Student: The target is a DUF1896 domain-containing protein from Bacteroidota: MQQILREKLWDYIVSHNPELILGLQDEFSVKSYLTEKVSAVSQLIEAMKAERKPPYIIEEACLQAMTAELRPSRFLYIREIFEEEFPVQFEALQESGTLTYEIINLIRECQPLFGELGFRENGEYGFLRYAVIAQIDEYLK

The starting antibody Fv, numbered sequentially along each chain, is: VH: EVQLVESGGGLVQPGGSLRLSCAASGFDFRLDPMHWVRQATGKGLEWVSGIEPDGSTYYPDSVKGRFTISRENAKNSLYLQMNSLRAGDTAVYYCARDDFFVGKGFSGMDVWGQGTTVTVSS VL: DIQMTQSPSTLSASVGDRVTITCRASQSVRDSLAWYQQKPGKAPKLLIYKASNLESGVPSRFSGSGSGTEFTLTISSLQPDDFATYYCKQRYDDYTFGQGTKVEIK

Here is the predicted structure of the unmutated complex.
Amino acid sequence: MQQILREKLWDYIVSHNPELILGLQDEFSVKSYLTEKVSAVSQLIEAMKAERKPPYIIEEACLQAMTAELRPSRFLYIREIFEEEFPVQFEALQESGTLTYEIINLIRECQPLFGELGFRENGEYGFLRYAVIAQIDEYLK
Amino acid sequence: EVQLVESGGGLVQPGGSLRLSCAASGFDFRLDPMHWVRQATGKGLEWVSGIEPDGSTYYPDSVKGRFTISRENAKNSLYLQMNSLRAGDTAVYYCARDDFFVGKGFSGMDVWGQGTTVTVSS
Amino acid sequence: DIQMTQSPSTLSASVGDRVTITCRASQSVRDSLAWYQQKPGKAPKLLIYKASNLESGVPSRFSGSGSGTEFTLTISSLQPDDFATYYCKQRYDDYTFGQGTKVEIK
Repeated sequence: MQQILREKLWDYIVSHNPELILGLQDEFSVKSYLTEKVSAVSQLIEAMKAERKPPYIIEEACLQAMTAELRPSRFLYIREIFEEEFPVQFEALQESGTLTYEIINLIRECQPLFGELGFRENGEYGFLRYAVIAQIDEYLK
Repeated sequence: EVQLVESGGGLVQPGGSLRLSCAASGFDFRLDPMHWVRQATGKGLEWVSGIEPDGSTYYPDSVKGRFTISRENAKNSLYLQMNSLRAGDTAVYYCARDDFFVGKGFSGMDVWGQGTTVTVSS
Repeated sequence: DIQMTQSPSTLSASVGDRVTITCRASQSVRDSLAWYQQKPGKAPKLLIYKASNLESGVPSRFSGSGSGTEFTLTISSLQPDDFATYYCKQRYDDYTFGQGTKVEIK
């Protein structure tokens, strides 16, 4: 179970939190990060096996626990707004292959906004959305 | 270069005990899961034990309670303690590294030793 | 335990033939399947991981496909170096090998 969870956590990070990859500069850093996060759910794995839960249920529960600190995704939030409000530029960056890199830069530009206006799974984001739109507009100039 | 070298195989009577060793070099042994896999003459491969970097261990029912996998990260060494040996445990025993990242995309058991032979016979 | 069943157990083929080996899991292993090649007196060699990804240094005539419970290893044009025994292995829940498929000269 632990080996498949390392793989699934990495797949999740690549699709939801690619900015985290910039902090993991080598094989040692990646292996250490994944091992640490999967080891933190080892007791959950054992408890659910003792309850005879199916493997796919254990996988889902553990992945949800490991990704809790990664949710909500700032990357996906900015990406969604970018696609909705700046579709021409979004498509151009997607075609050039630079979209992911530009969105990661926008996370840095929006860092004060996430801090000041809040970004939690259950939060209301009215002001944040407009502030992010403005930041993307300024970035694209 | 990544290398795994098994040792400790030999002839043992039924009910006896044997300890296998695997010396690892060329990679950071602390970070990778490790396994023992055996193969009886003319037969297929059988996974017999695994150990995680955090020390968690796994066994199939066929050896559970009789075999104990362990590791000494400071010595880059993997061990298999085999107790209550039976004729059915006669096999070549391989150690294998379970590479779960970097250039291989979670490739699994990518590096194997050449094996050490265990013969359980009276 | 997840059981892995290979077919055929033995296969006779000539150089240049297309060879297909199948592996069936007793329950879904998603894409967590690998293929290994083993020659007499040697340790297994990894060919395919994650069902379809070719290991570095493995010839492109090898390919893997499938997901869930059914998987195939294909050799598009059999070469003299390919006469060996082939194993599938799942890594979704512990580790289980198939019983092996021996590829022999016809």

Tutor: All structures and binding effects here are computed rather than measured, and may be mistaken.

Student: What does glutamate do in place of light-chain Arg30, which forms a salt bridge with target Glu59?

Tutor: Computed binding goes up, making this the running best. Glu30 pairs with target Lys8, which apparently outweighs having a like charge near Glu59.

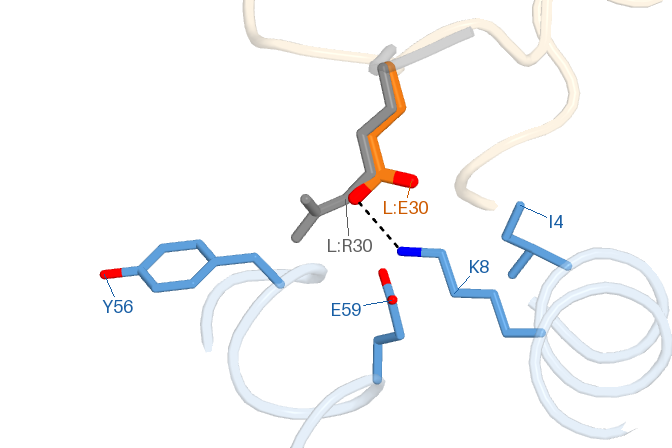
Glutamate in place of light-chain Arg30, with the old side chain gray, the new orange, and target residues including Lys8 and Glu59 blue. Each close-up shows one of several predicted models, with close polar atoms joined by dashes; the discussion ignores those that don't recur across predictions.

Student: Next come leucine in place of heavy-chain Phe106 and arginine in place of light-chain Tyr92. Phe106 touches target Gln3 and Glu7; Tyr92 rests against target Ile4 and Pro55 and hydrogen-bonds to Glu59.

Tutor: The pair is disfavored by the calculation. Leu106 keeps those contacts and adds Ile4, while Arg92 has only a salt bridge to Glu59. Lost ring packing may be the cost, though neither substitution is isolated.

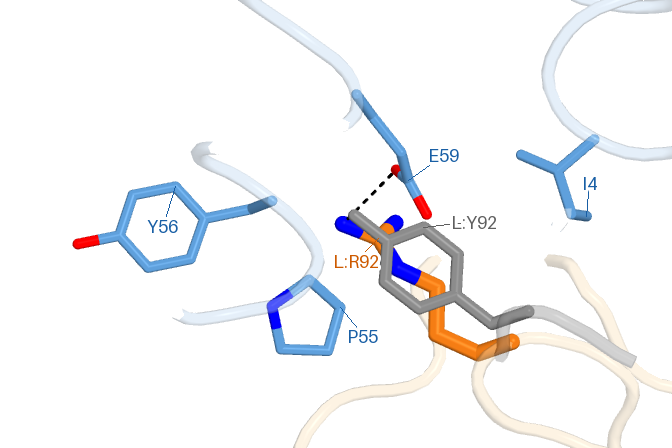
Arginine in place of light-chain Tyr92, near target Ile4, Pro55 and Glu59.

Student: And serine in place of heavy-chain Asp98, which lies against target Gln3?

Tutor: That is predicted to destabilize the complex. Serine hardly reaches Gln3, so it is probably too short.

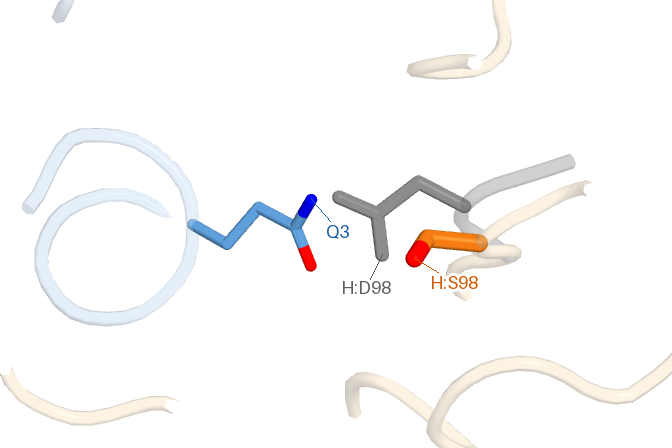
Serine in place of heavy-chain Asp98, with target Gln3.

Student: Heavy-chain Leu31 contacts target Phe28 and Lys31. What about alanine in its place?

Tutor: Computed binding is about unchanged, and leucine stays. Alanine still meets Phe28, suggesting that the contact with Lys31 adds little.

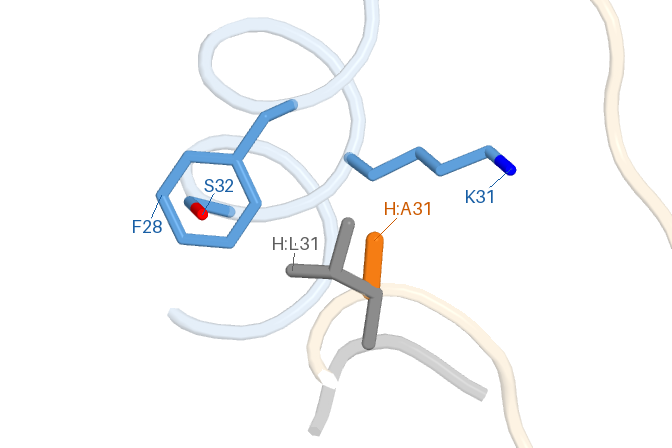
Alanine in place of heavy-chain Leu31, near target Phe28 and Lys31.

Student: How about asparagine in place of heavy-chain Tyr58, which touches and hydrogen-bonds to target Gln2?

Tutor: The calculation has no real preference, so tyrosine remains. Asparagine leaves Gln2 and only grazes target Lys49, so the Gln2 contact looks dispensable.

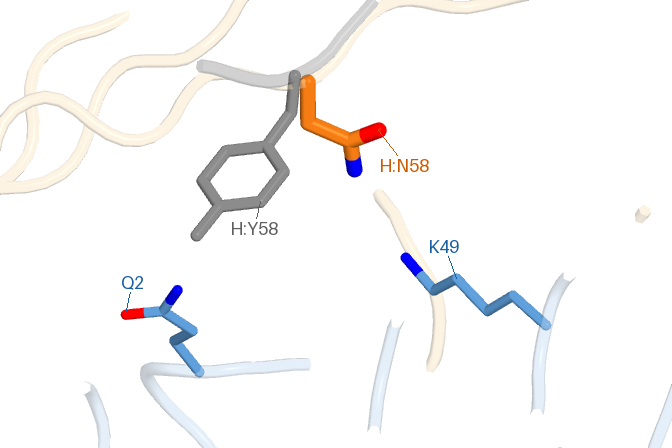
Asparagine in place of heavy-chain Tyr58, with target Gln2 and Lys49.

Student: Consider threonine in place of heavy-chain Glu52 and tryptophan in place of light-chain Asp93. Glu52 touches target Gln2 and pairs with Arg6; Asp93 touches target Pro55 and pairs with Lys49.

Tutor: Computed binding falls sharply. The antibody docks differently, with Thr52 at target Gly23 and Gln25, and Trp93 at Phe28. Losing two salt bridges while adding a bulky ring may undo the original fit, but the effects cannot be separated.

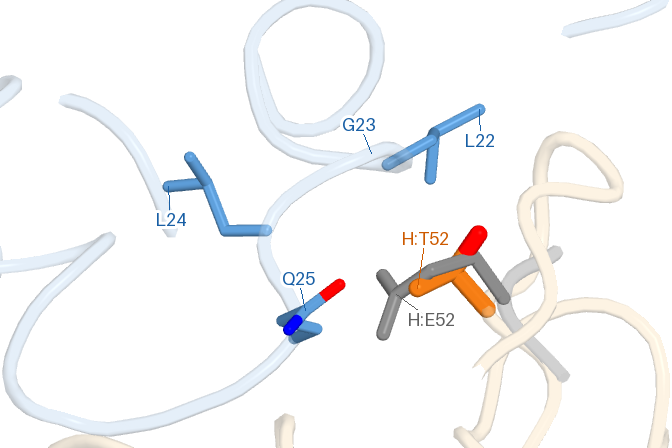
Threonine in place of heavy-chain Glu52, near target Gly23 and Gln25, with the old binder laid onto the new pose.

Student: What of lysine in place of heavy-chain Tyr58, at target Gln2, plus leucine in place of heavy-chain Phe106, at target Gln3 and Glu7?

Tutor: Predicted stability hardly moves, and neither is kept. Lys58 retains the hydrogen bond to Gln2, and Leu106 again adds Ile4. Leucine seems tolerable, hinting that light-chain Arg92 was the earlier liability.

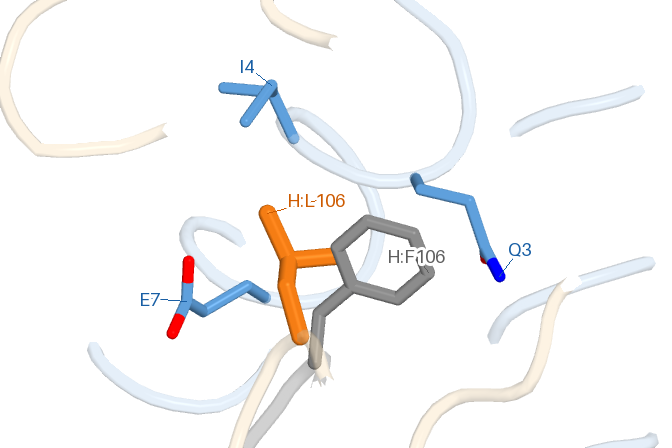
Leucine in place of heavy-chain Phe106, with target Gln3, Ile4 and Glu7.

Student: Now take leucine in place of heavy-chain Asp54, which hydrogen-bonds to target Ser39, and lysine in place of light-chain Tyr92, at target Ile4, Pro55 and Glu59.

Tutor: This design is strongly disfavored. No reliable binding arrangement emerges, so new contacts are unknown. Leucine's side chain cannot hydrogen-bond and lysine lacks a ring; either could matter.

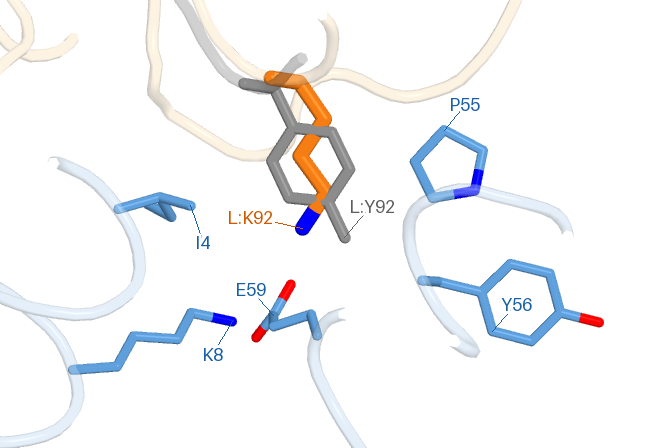
Lysine in place of light-chain Tyr92, laid onto the earlier design's pose near target Ile4, Pro55 and Glu59.

Student: What happens with leucine in place of heavy-chain Tyr58, at target Gln2, and asparagine in place of light-chain Lys50, which forms a salt bridge with target Glu7?

Tutor: Together they are predicted to stabilize the complex, and both join the running best. Leu58 just brushes target Lys49, while Asn50 hydrogen-bonds to Glu7. Light-chain Arg91 already pairs with Glu7, so a neutral partner may suffice. Position 58's earlier tolerance points toward Asn50, without establishing it as the cause.

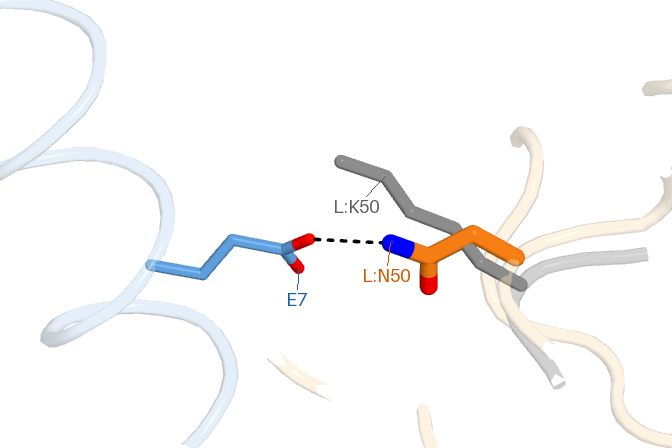
Asparagine in place of light-chain Lys50, with target Glu7.

Student: And tyrosine in place of light-chain Glu30, which pairs with target Lys8 and sits near Glu59?

Tutor: Computed binding goes down. Tyrosine makes only glancing contact with target Tyr56, probably too little to repay the lost salt bridge.

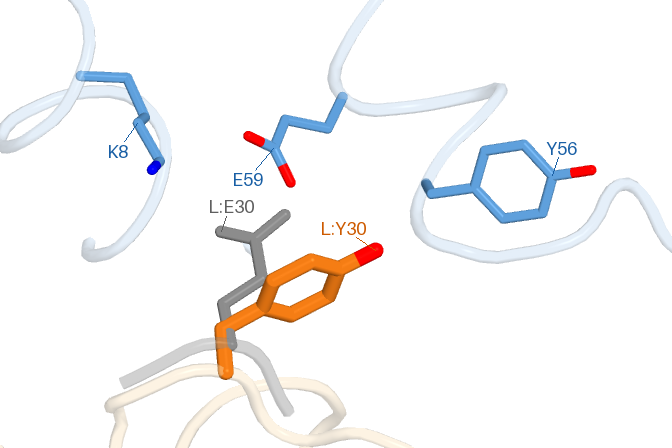
Tyrosine in place of light-chain Glu30, with target Lys8, Tyr56 and Glu59.

Student: Suppose phenylalanine goes in place of both light-chain Asn50 and Tyr92, which hydrogen-bond to target Glu7 and Glu59 respectively?

Tutor: The complex is predicted to be greatly destabilized. Phe50 lies against Glu7; Phe92 meets target Pro55, Tyr56 and Glu59 but leaves Ile4. Both glutamates trade a hydrogen-bond donor for a nonpolar ring, a plausible combined penalty.

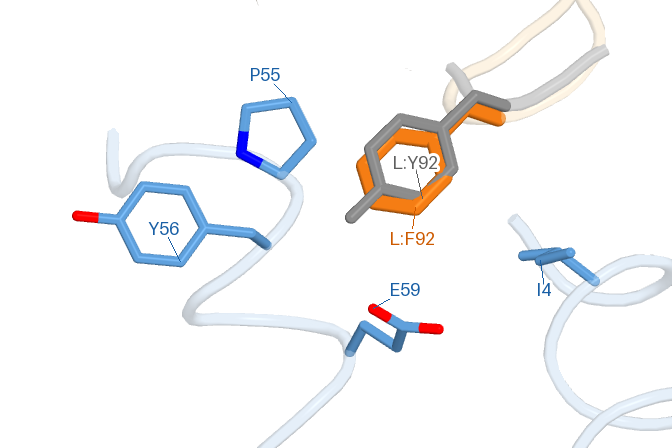
Phenylalanine in place of light-chain Tyr92, near target Pro55, Tyr56 and Glu59.

Student: Heavy-chain Val102 only skims target Glu27. How does asparagine fare in its place?

Tutor: The calculation disfavors it. Asparagine skims Glu27 too, so the local contacts don't explain this. Elsewhere, heavy-chain Asp98 loses a backbone hydrogen bond to target Gln3, perhaps because their shared loop shifts.

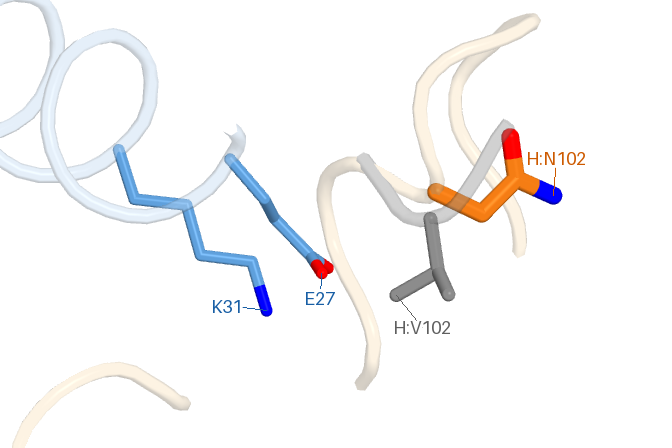
Asparagine in place of heavy-chain Val102, with target Glu27 and Lys31.

Student: What about leucine in place of heavy-chain Pro53, which nestles against target Thr35?

Tutor: Computed binding drops steeply. Leucine contacts target Lys31 instead, and neighboring heavy-chain Glu52 and Asp54 lose packing against target Gln2 and Ser39. Proline's compact, rigid ring likely keeps this loop positioned.

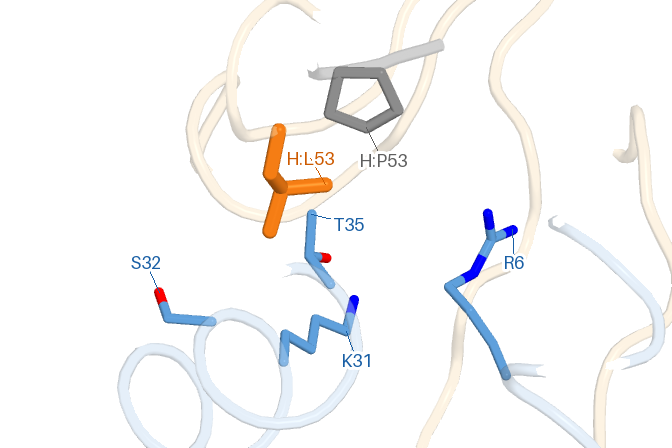
Leucine in place of heavy-chain Pro53, near target Lys31 and Thr35.

Student: And tyrosine in place of heavy-chain Asp54, the hydrogen-bond partner of target Ser39?

Tutor: It is heavily disfavored, and no trustworthy docking is found. Both designs replacing this aspartate lose a dependable pose, suggesting that the site needs something small and polar.

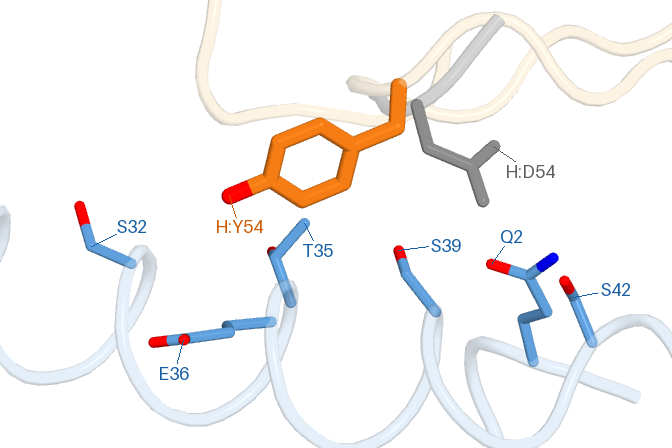
Tyrosine in place of heavy-chain Asp54, laid onto the earlier design's pose near target Thr35 and Ser39.

Student: Which design comes out best overall?

Tutor: The one carrying light-chain Glu30 and Asn50 with heavy-chain Leu58: VH: EVQLVESGGGLVQPGGSLRLSCAASGFDFRLDPMHWVRQATGKGLEWVSGIEPDGSTLYPDSVKGRFTISRENAKNSLYLQMNSLRAGDTAVYYCARDDFFVGKGFSGMDVWGQGTTVTVSS VL: DIQMTQSPSTLSASVGDRVTITCRASQSVEDSLAWYQQKPGKAPKLLIYNASNLESGVPSRFSGSGSGTEFTLTISSLQPDDFATYYCKQRYDDYTFGQGTKVEIK

It is strongly favored over the start, although its modelled interface is only moderately certain.

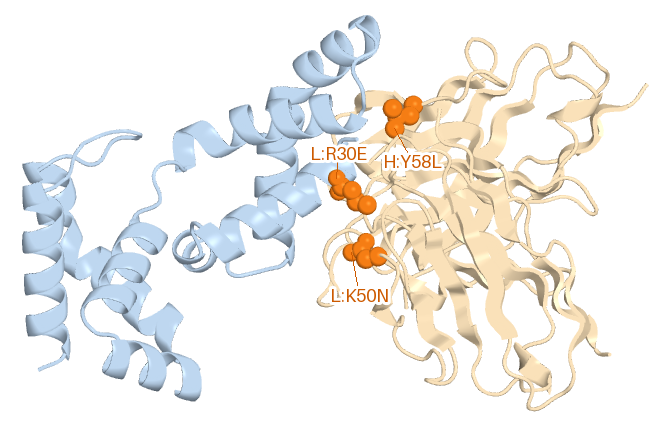
The final complex, target pale blue and binder pale orange, with side chains that differ from the start as orange spheres.

Student: So what does this target want from a binder?

Tutor: On the light chain, the predictions favor an acid at position 30 for target Lys8, a neutral hydrogen-bond donor at 50 for Glu7, and tyrosine at 92, covering Ile4 and Pro55 while bonding to Glu59.

On the heavy chain, they favor Pro53 against target Thr35, Asp54 at Ser39, Asp98 at Gln3, and valine over asparagine at 102. Salt bridges from heavy-chain Glu52 to target Arg6, and Asp32 and Asp99 to Lys31, also span the modelled interface, though none is tested alone. Heavy-chain positions 31, 58 and probably 106 allow some variety.

The predictions argue against bulkier side chains at heavy-chain 53 and 54, stripping hydrogen-bond donors from target Glu7 and Glu59 together, and probably exchanging the light-chain Tyr92 ring for a positive charge.